# Reading a nanobody interface on a STAS domain

A glutamine projects from a helix of the target, a bacterial STAS domain-containing protein, offering an amide that can both donate and accept hydrogen bonds. Nearby lie a glutamate, a hydrophobic patch and a strand edge.

Target sequence: MNKPVECHIRVDPPWLMINPVGYFAEALGKKLTESVKAVNLQGLKYVIFDFSEAPVVNSNGLAALIDICENLQDTHHLEIGFCKMSNLVLEAFQIAGMNQVGTLFATVEEAKAYFGS

Starting nanobody: DVQLVESGGGLVQPGGSLRLSCAASGDISSFVLMGWYRQAPGKQRELVATIFSDGDINYADSVKGRFTISRDNAKNTVYLQMNSLRPEDTAVYYCNALRLSRGGRYENYWGQGTLVTVSS

In silico complex, binder last:
Amino acid sequence: MNKPVECHIRVDPPWLMINPVGYFAEALGKKLTESVKAVNLQGLKYVIFDFSEAPVVNSNGLAALIDICENLQDTHHLEIGFCKMSNLVLEAFQIAGMNQVGTLFATVEEAKAYFGS
Amino acid sequence: DVQLVESGGGLVQPGGSLRLSCAASGDISSFVLMGWYRQAPGKQRELVATIFSDGDINYADSVKGRFTISRDNAKNTVYLQMNSLRPEDTAVYYCNALRLSRGGRYENYWGQGTLVTVSS
Repeated sequence: MNKPVECHIRVDPPWLMINPVGYFAEALGKKLTESVKAVNLQGLKYVIFDFSEAPVVNSNGLAALIDICENLQDTHHLEIGFCKMSNLVLEAFQIAGMNQVGTLFATVEEAKAYFGS
Repeated sequence: DVQLVESGGGLVQPGGSLRLSCAASGDISSFVLMGWYRQAPGKQRELVATIFSDGDINYADSVKGRFTISRDNAKNTVYLQMNSLRPEDTAVYYCNALRLSRGGRYENYWGQGTLVTVSS
């Protein structure tokens, strides 16, 4: 059975909560791009990615994630948090320098505490 | 703050061995990921080997079977044993550590690098 890919988005101002589901490759990257474009970003300050259901990423998915994050930062001035990464995702993020794109946290609660302080 | 200091680089002939050390200031029990990366002239920095706090280890395909990563928590040190060295292994080798702070934020630390040259 092919893996389903989903991208769950919840808007709770000032938070944009994003929960990708499945193998974070080209297909999920495209889904994320489309999903984010549909969101009204008015009143939002922070984007929180929860990777608890996306335990693996490849280079195509990571490139898409970077592009989306840079757009959100550069054109909409949102701050980015990445949460609940697996060891595989953490390693991929180290290689890619994702700490230059956003801030890495163990939990969503810690990300919210950091940004809300 | 955390400082990482690499040592053990040098000049070695093809087929030789070197052991790199990365000494960390502070308690490495809070480090969730430590590893070695390398950068050859004109190339991007690439992963060599990583070791996670839960014991998981990963190697780049180009070094599997030749390099071994290990850590000694009592000495706050991570090692890279490099055997069967090839000219393609020539690079500056960097130690890296990802620390989980009290606030749950990951903090990234890099050493200054140690040069490994493999040449006839």

The structures and outcomes here are all computed, and none is measured in a laboratory. Residues are numbered sequentially along each chain, without an antibody numbering scheme, making the target's glutamine Q94 and its glutamate E91. Each mutant is built from and compared with the working design, the best so far.

## CDR1, CDR3 and the strand edge

Consider L33G + L98Y. Does it raise, lower or preserve predicted binding?

Result: Lowers it sharply. Beforehand, binder L33 rests against target Q94, while binder L98 grazes target L90 and Q94. The mutant cannot be placed reliably, so lost packing and added bulk cannot be told apart as causes.

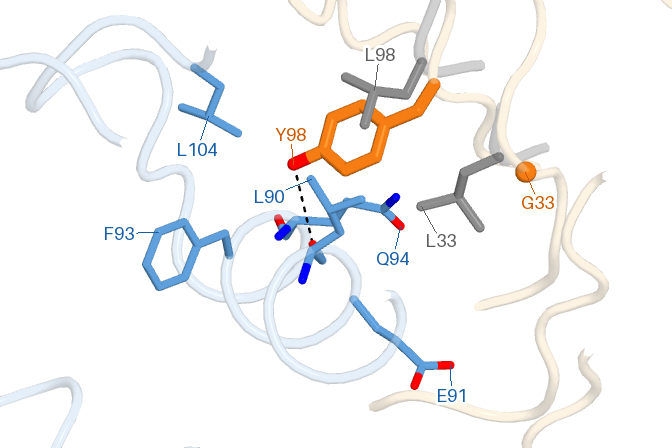
L33G + L98Y near target L90, E91 and Q94, with old side chains gray, new ones orange and target residues blue. The close-ups each come from a single predicted structure, whose polar contacts are dashed; the discussion ignores those that don't recur across predictions.

Is predicted binding enhanced by G104S?

Result: No, greatly diminished. Binder G104, in CDR3, makes a backbone-to-backbone hydrogen bond with target A106. Serine could in principle keep that bond, yet no dependable complex emerges. Perhaps the loop needs glycine's conformational freedom.

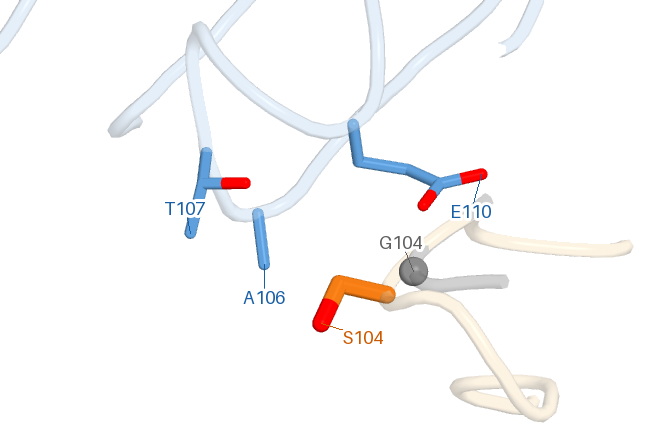
G104S beside target A106, T107 and E110.

Is the interaction likely to be reinforced by G104D?

Result: No, it is predicted to be badly undermined, with the binder's position uncertain. Aspartate might repel target E110, but neutral serine also fares poorly, so losing glycine is the simpler explanation.

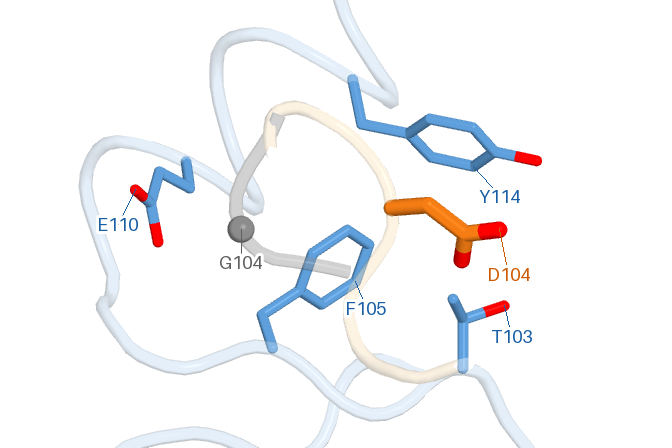
G104D overlaid on the working design's pose, near target F105, E110 and Y114.

Gain, loss or no change from Y106D?

Result: A large predicted loss. Binder Y106 lies against target M85, L90, L104 and F105, and its backbone pairs with that of L104. The mutant's contacts are unresolved, but a short, charged side chain probably suits this hydrophobic patch poorly.

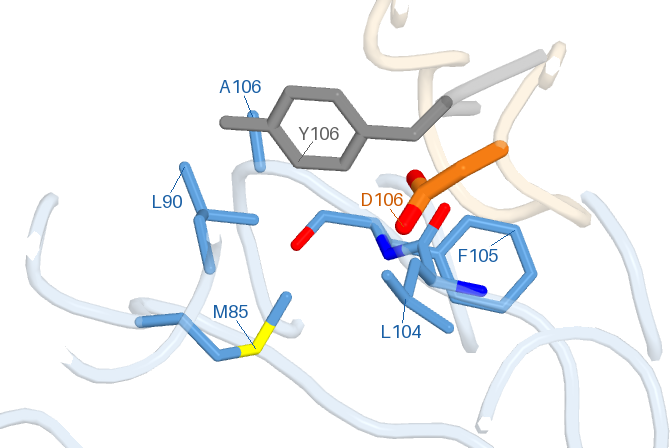
Y106D overlaid on the working design's pose, among target M85, L90, L104 and F105.

Consider L33A + G103L. Does modelled binding rise, fall or hold?

Result: It falls steeply, leaving no trustworthy arrangement. Alanine shortens the side chain that meets target Q94, while leucine adds bulk where binder G103 only brushes target E110. Either could be responsible.

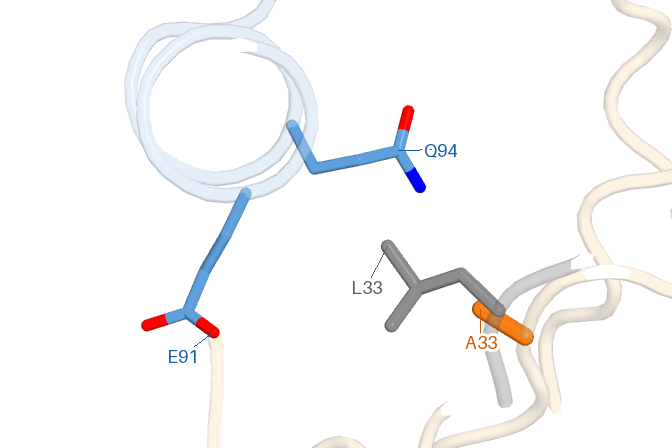
L33A near target E91 and Q94.

Is computed binding enhanced by L98N + Y106H?

Result: No, much diminished, and the docking becomes uncertain. Both original residues sit near target L90, with binder Y106 covering the wider patch. More polar replacements plausibly match that surface less well.

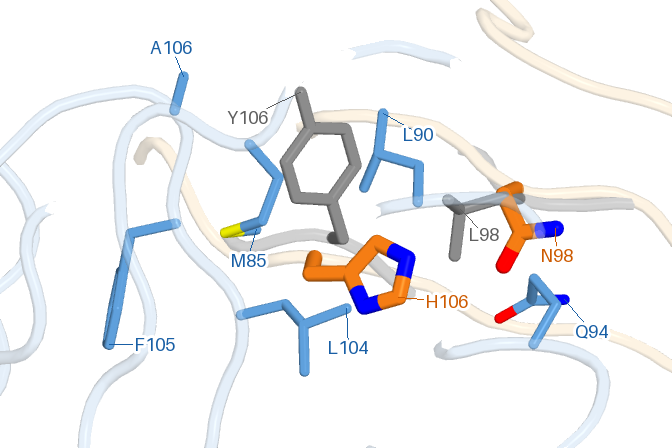
L98N + Y106H overlaid on the working design's pose, near target M85, L90 and Q94.

Is G103Y + Y106F likely to reinforce the interaction?

Result: No, it is expected to undermine it severely. Phenylalanine keeps a ring for the hydrophobic patch, which casts suspicion on replacing the glycine near target E110. With no reliable structure, however, the missing hydroxyl remains a candidate too.

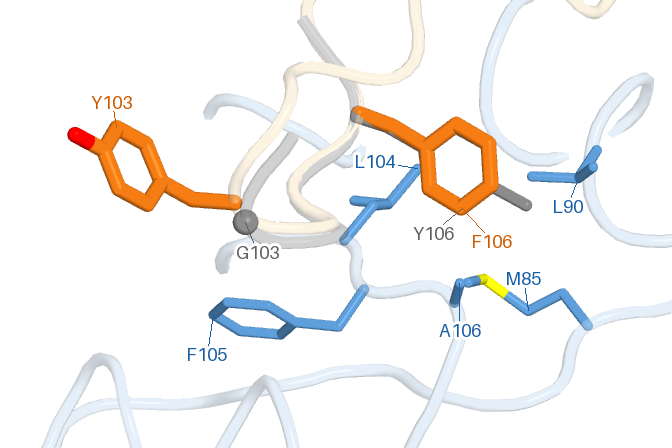
G103Y + Y106F with target M85, L90, L104 and F105.

Gain, loss or no change from G104T + N108D?

Result: A heavy computed loss, with no settled placement. Threonine replaces the glycine bonded to target A106. Binder N108 hydrogen-bonds to target Q94, and an aspartate side chain could accept such a bond but not donate it.

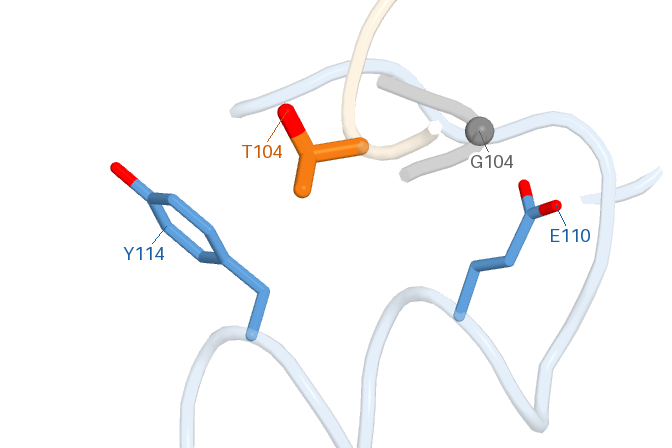
G104T near target E110 and Y114.

Consider G104N. Does it raise, lower or preserve expected binding?

Result: Lowers it greatly. Asparagine often tolerates backbone angles typical of glycine, yet the pairing with target A106 can no longer be modelled with confidence. Any side chain here may be a burden.

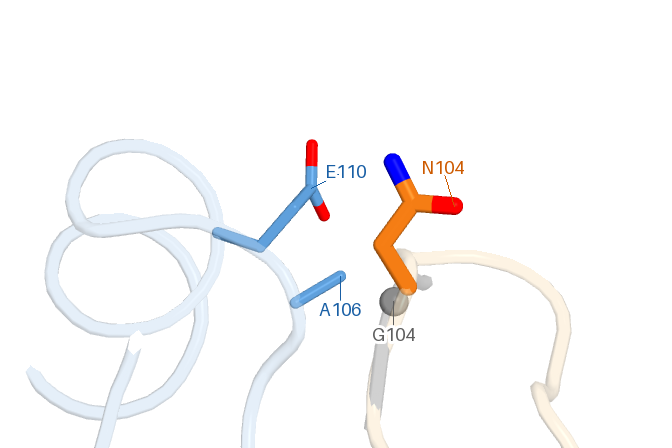
G104N beside target A106 and E110.

Does L100F + R105W enhance predicted binding?

Result: No, it diminishes it markedly. Binder L100 touches target A106, and binder R105 lies along target T103, F105 and Y114. Rigid rings may fit worse than these flexible chains, though the mutant gives no dependable structure to check.

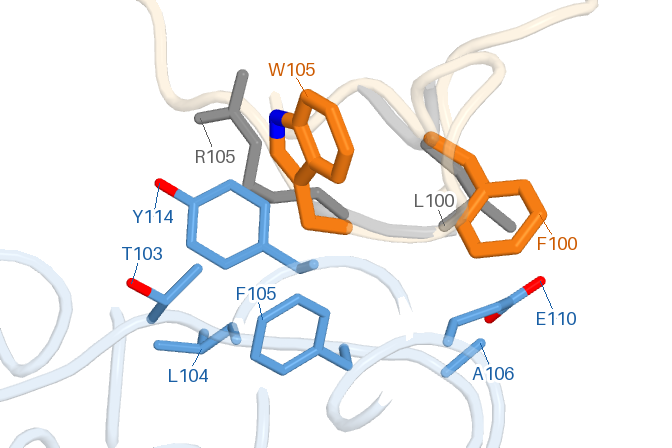
L100F + R105W near target T103, F105, A106 and Y114.

Is the interaction likely to be reinforced by L98G + G104P?

Result: No, it is predicted to be far weaker, with its geometry unclear. Glycine removes the side chain near target L90 and Q94. Proline constrains the backbone and lacks an amide hydrogen, which could disturb pairing with target A106.

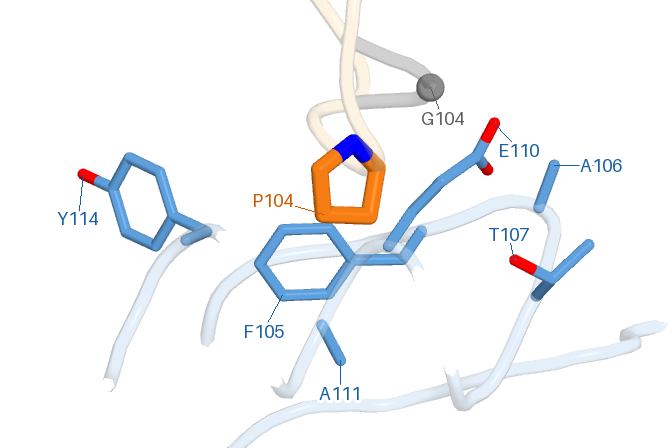
G104P overlaid on the working design's pose, near target F105, A106 and E110.

## CDR2 and the glutamate

Gain, loss or no change from N58H, made on the still unaltered starting design?

Result: A predicted gain, and this mutant becomes the working design. Like asparagine, histidine hydrogen-bonds to target E91 and packs against it, while binder L33 loses its contact with target Q94. The ring may complement the carboxylate better, but the contacts alone do not explain the gain.

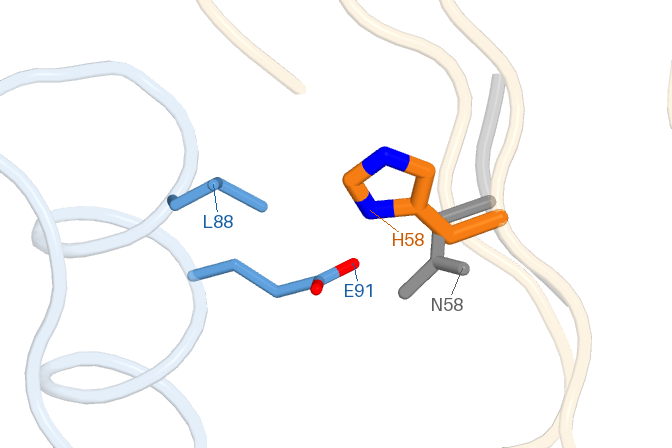
N58H beside target L88 and E91.

## Around the glutamine

Consider L98Y + N108Q. Does it raise, lower or preserve modelled binding?

Result: Lowers it substantially. Tyrosine extends the leucine's packing on target Q94 to L90 and L104. Binder Y37 also reaches Q94, and binder D56 bonds to target N87. However, binder Q108 only skims target Q94 and N99, and losing the asparagine's hydrogen bond may outweigh those additions.

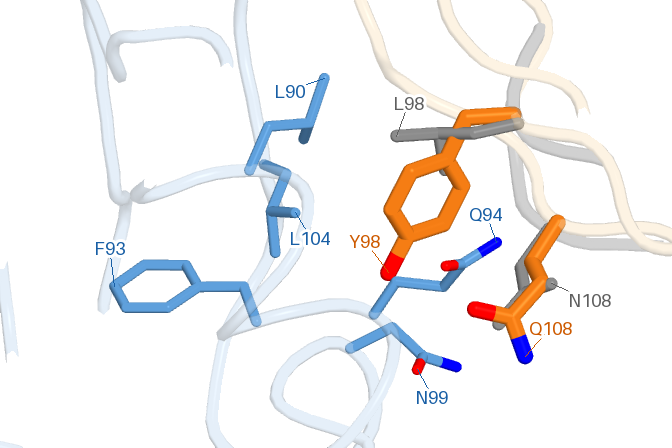
L98Y + N108Q among target L90, Q94, N99 and L104.

Is predicted binding enhanced by F52S + L98Y?

Result: Yes, enhanced, and both substitutions are kept. Binder Y98 nestles against target L90, Q94 and L104 and hydrogen-bonds to the L90 backbone. Serine gives up phenylalanine's packing on target N87 and E91, barely reaching N87.

Elsewhere, binder Y37 and W110 meet target Q94 and binder L33 meets N87, while binder L47 leaves target I95 and binder D54 loses its bond to N87. Since L98Y is tolerated here, N108Q looks the likelier problem in the previous mutant, though neither is tested alone.

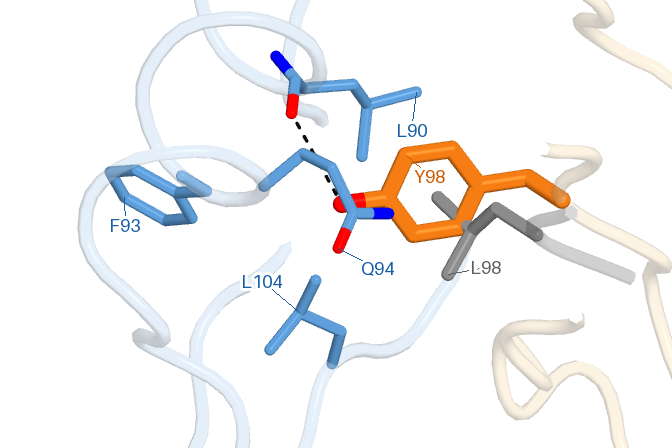
L98Y among target L90, F93, Q94 and L104.

Is N96S + Y98I likely to reinforce the interaction?

Result: Yes, it is predicted to, and both substitutions join the working design. Serine keeps the hydrogen bond to target Q94 with less packing. Isoleucine retains contact with target L90 and Q94 but drops target L104 and the bond to L90, while binder N108 gains packing on Q94. Smaller side chains may let the binder settle more comfortably around the glutamine.

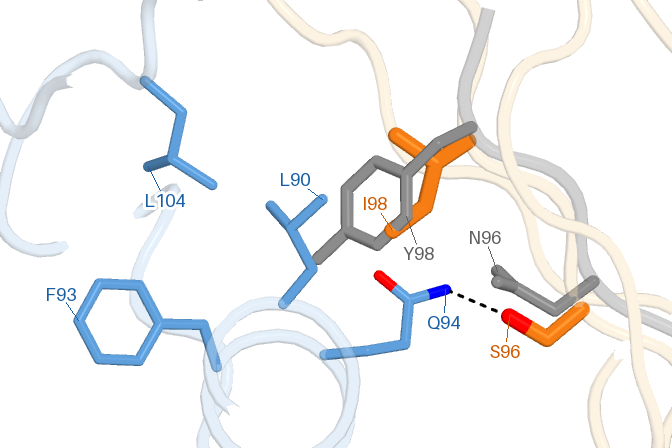
N96S + Y98I near target L90, F93 and Q94.

## The strand edge and the helix's polar groups

Gain, loss or no change from G104W + R105Y?

Result: A large modelled loss. Tryptophan keeps the backbone bond to target A106 and adds packing on target F105, E110 and Y114. Tyrosine touches F105 but loses the arginine's contacts with target T103 and Y114. That loss, or strain from replacing glycine, could be the cause.

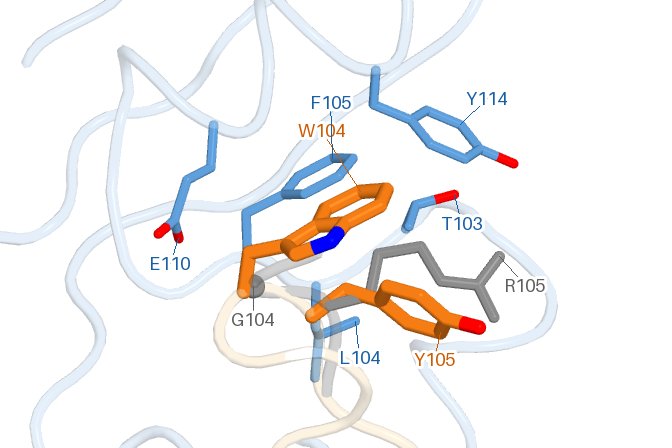
G104W + R105Y with target T103, F105, E110 and Y114.

Consider T50V + N108K. Does predicted binding rise, fall or hold?

Result: It falls sharply, with no credible placement. Valine lacks the hydroxyl that binder T50 offers target E91, and a long, charged lysine replaces the asparagine that bonds to target Q94 and touches N99. Either substitution may break an important hydrogen bond.

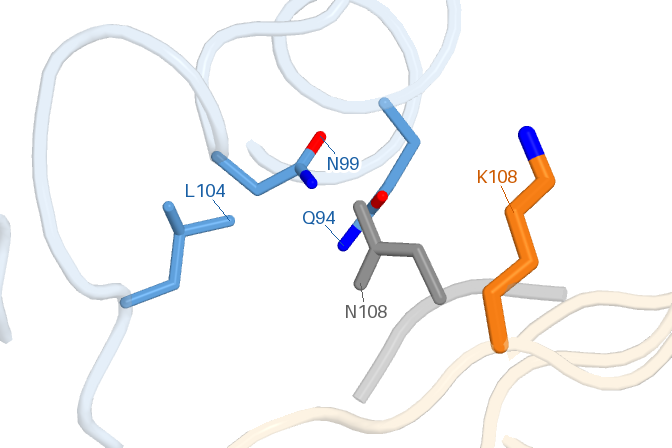
N108K near target Q94, N99 and L104.

## The interface as a whole

The best design carries F52S + N58H + N96S + L98I and is predicted to bind far better than the start.

Final sequence: DVQLVESGGGLVQPGGSLRLSCAASGDISSFVLMGWYRQAPGKQRELVATISSDGDIHYADSVKGRFTISRDNAKNTVYLQMNSLRPEDTAVYYCSAIRLSRGGRYENYWGQGTLVTVSS

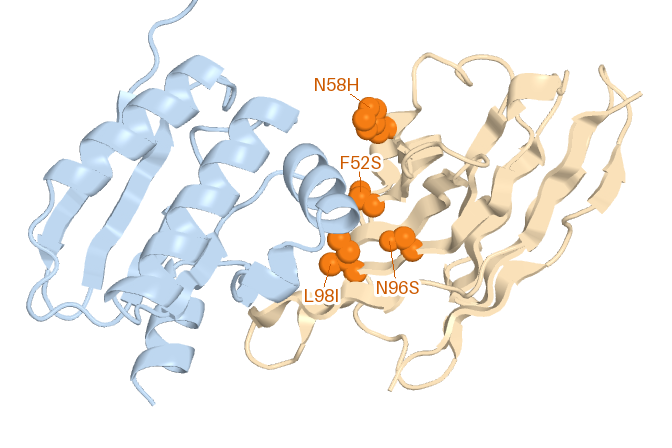
The whole final complex, with the target pale blue, the binder pale orange and side chains that differ from the start as orange spheres.

On the target's helix, the predictions favor hydrogen-bonding partners: binder T50 and H58 for E91, and compact binder S96 and N108 for Q94. Hydrophobic binder I98 and framework aromatics Y37 and W110 surround the glutamine, and the backbone of binder Y109 bonds to it. A small serine is acceptable at binder position 52, although only N58H shows a benefit in isolation.

Along the strand edge, they favor the binder's original CDR3 residues: G104 for backbone pairing, the long R105 across target T103, F105 and Y114, and aromatic Y106 on the hydrophobic patch. They argue most directly against replacing binder G104 or putting aspartate at binder position 106. Changes to binder L33, T50, L100, G103, R105 and N108 also fare badly, but only paired substitutions support that caution.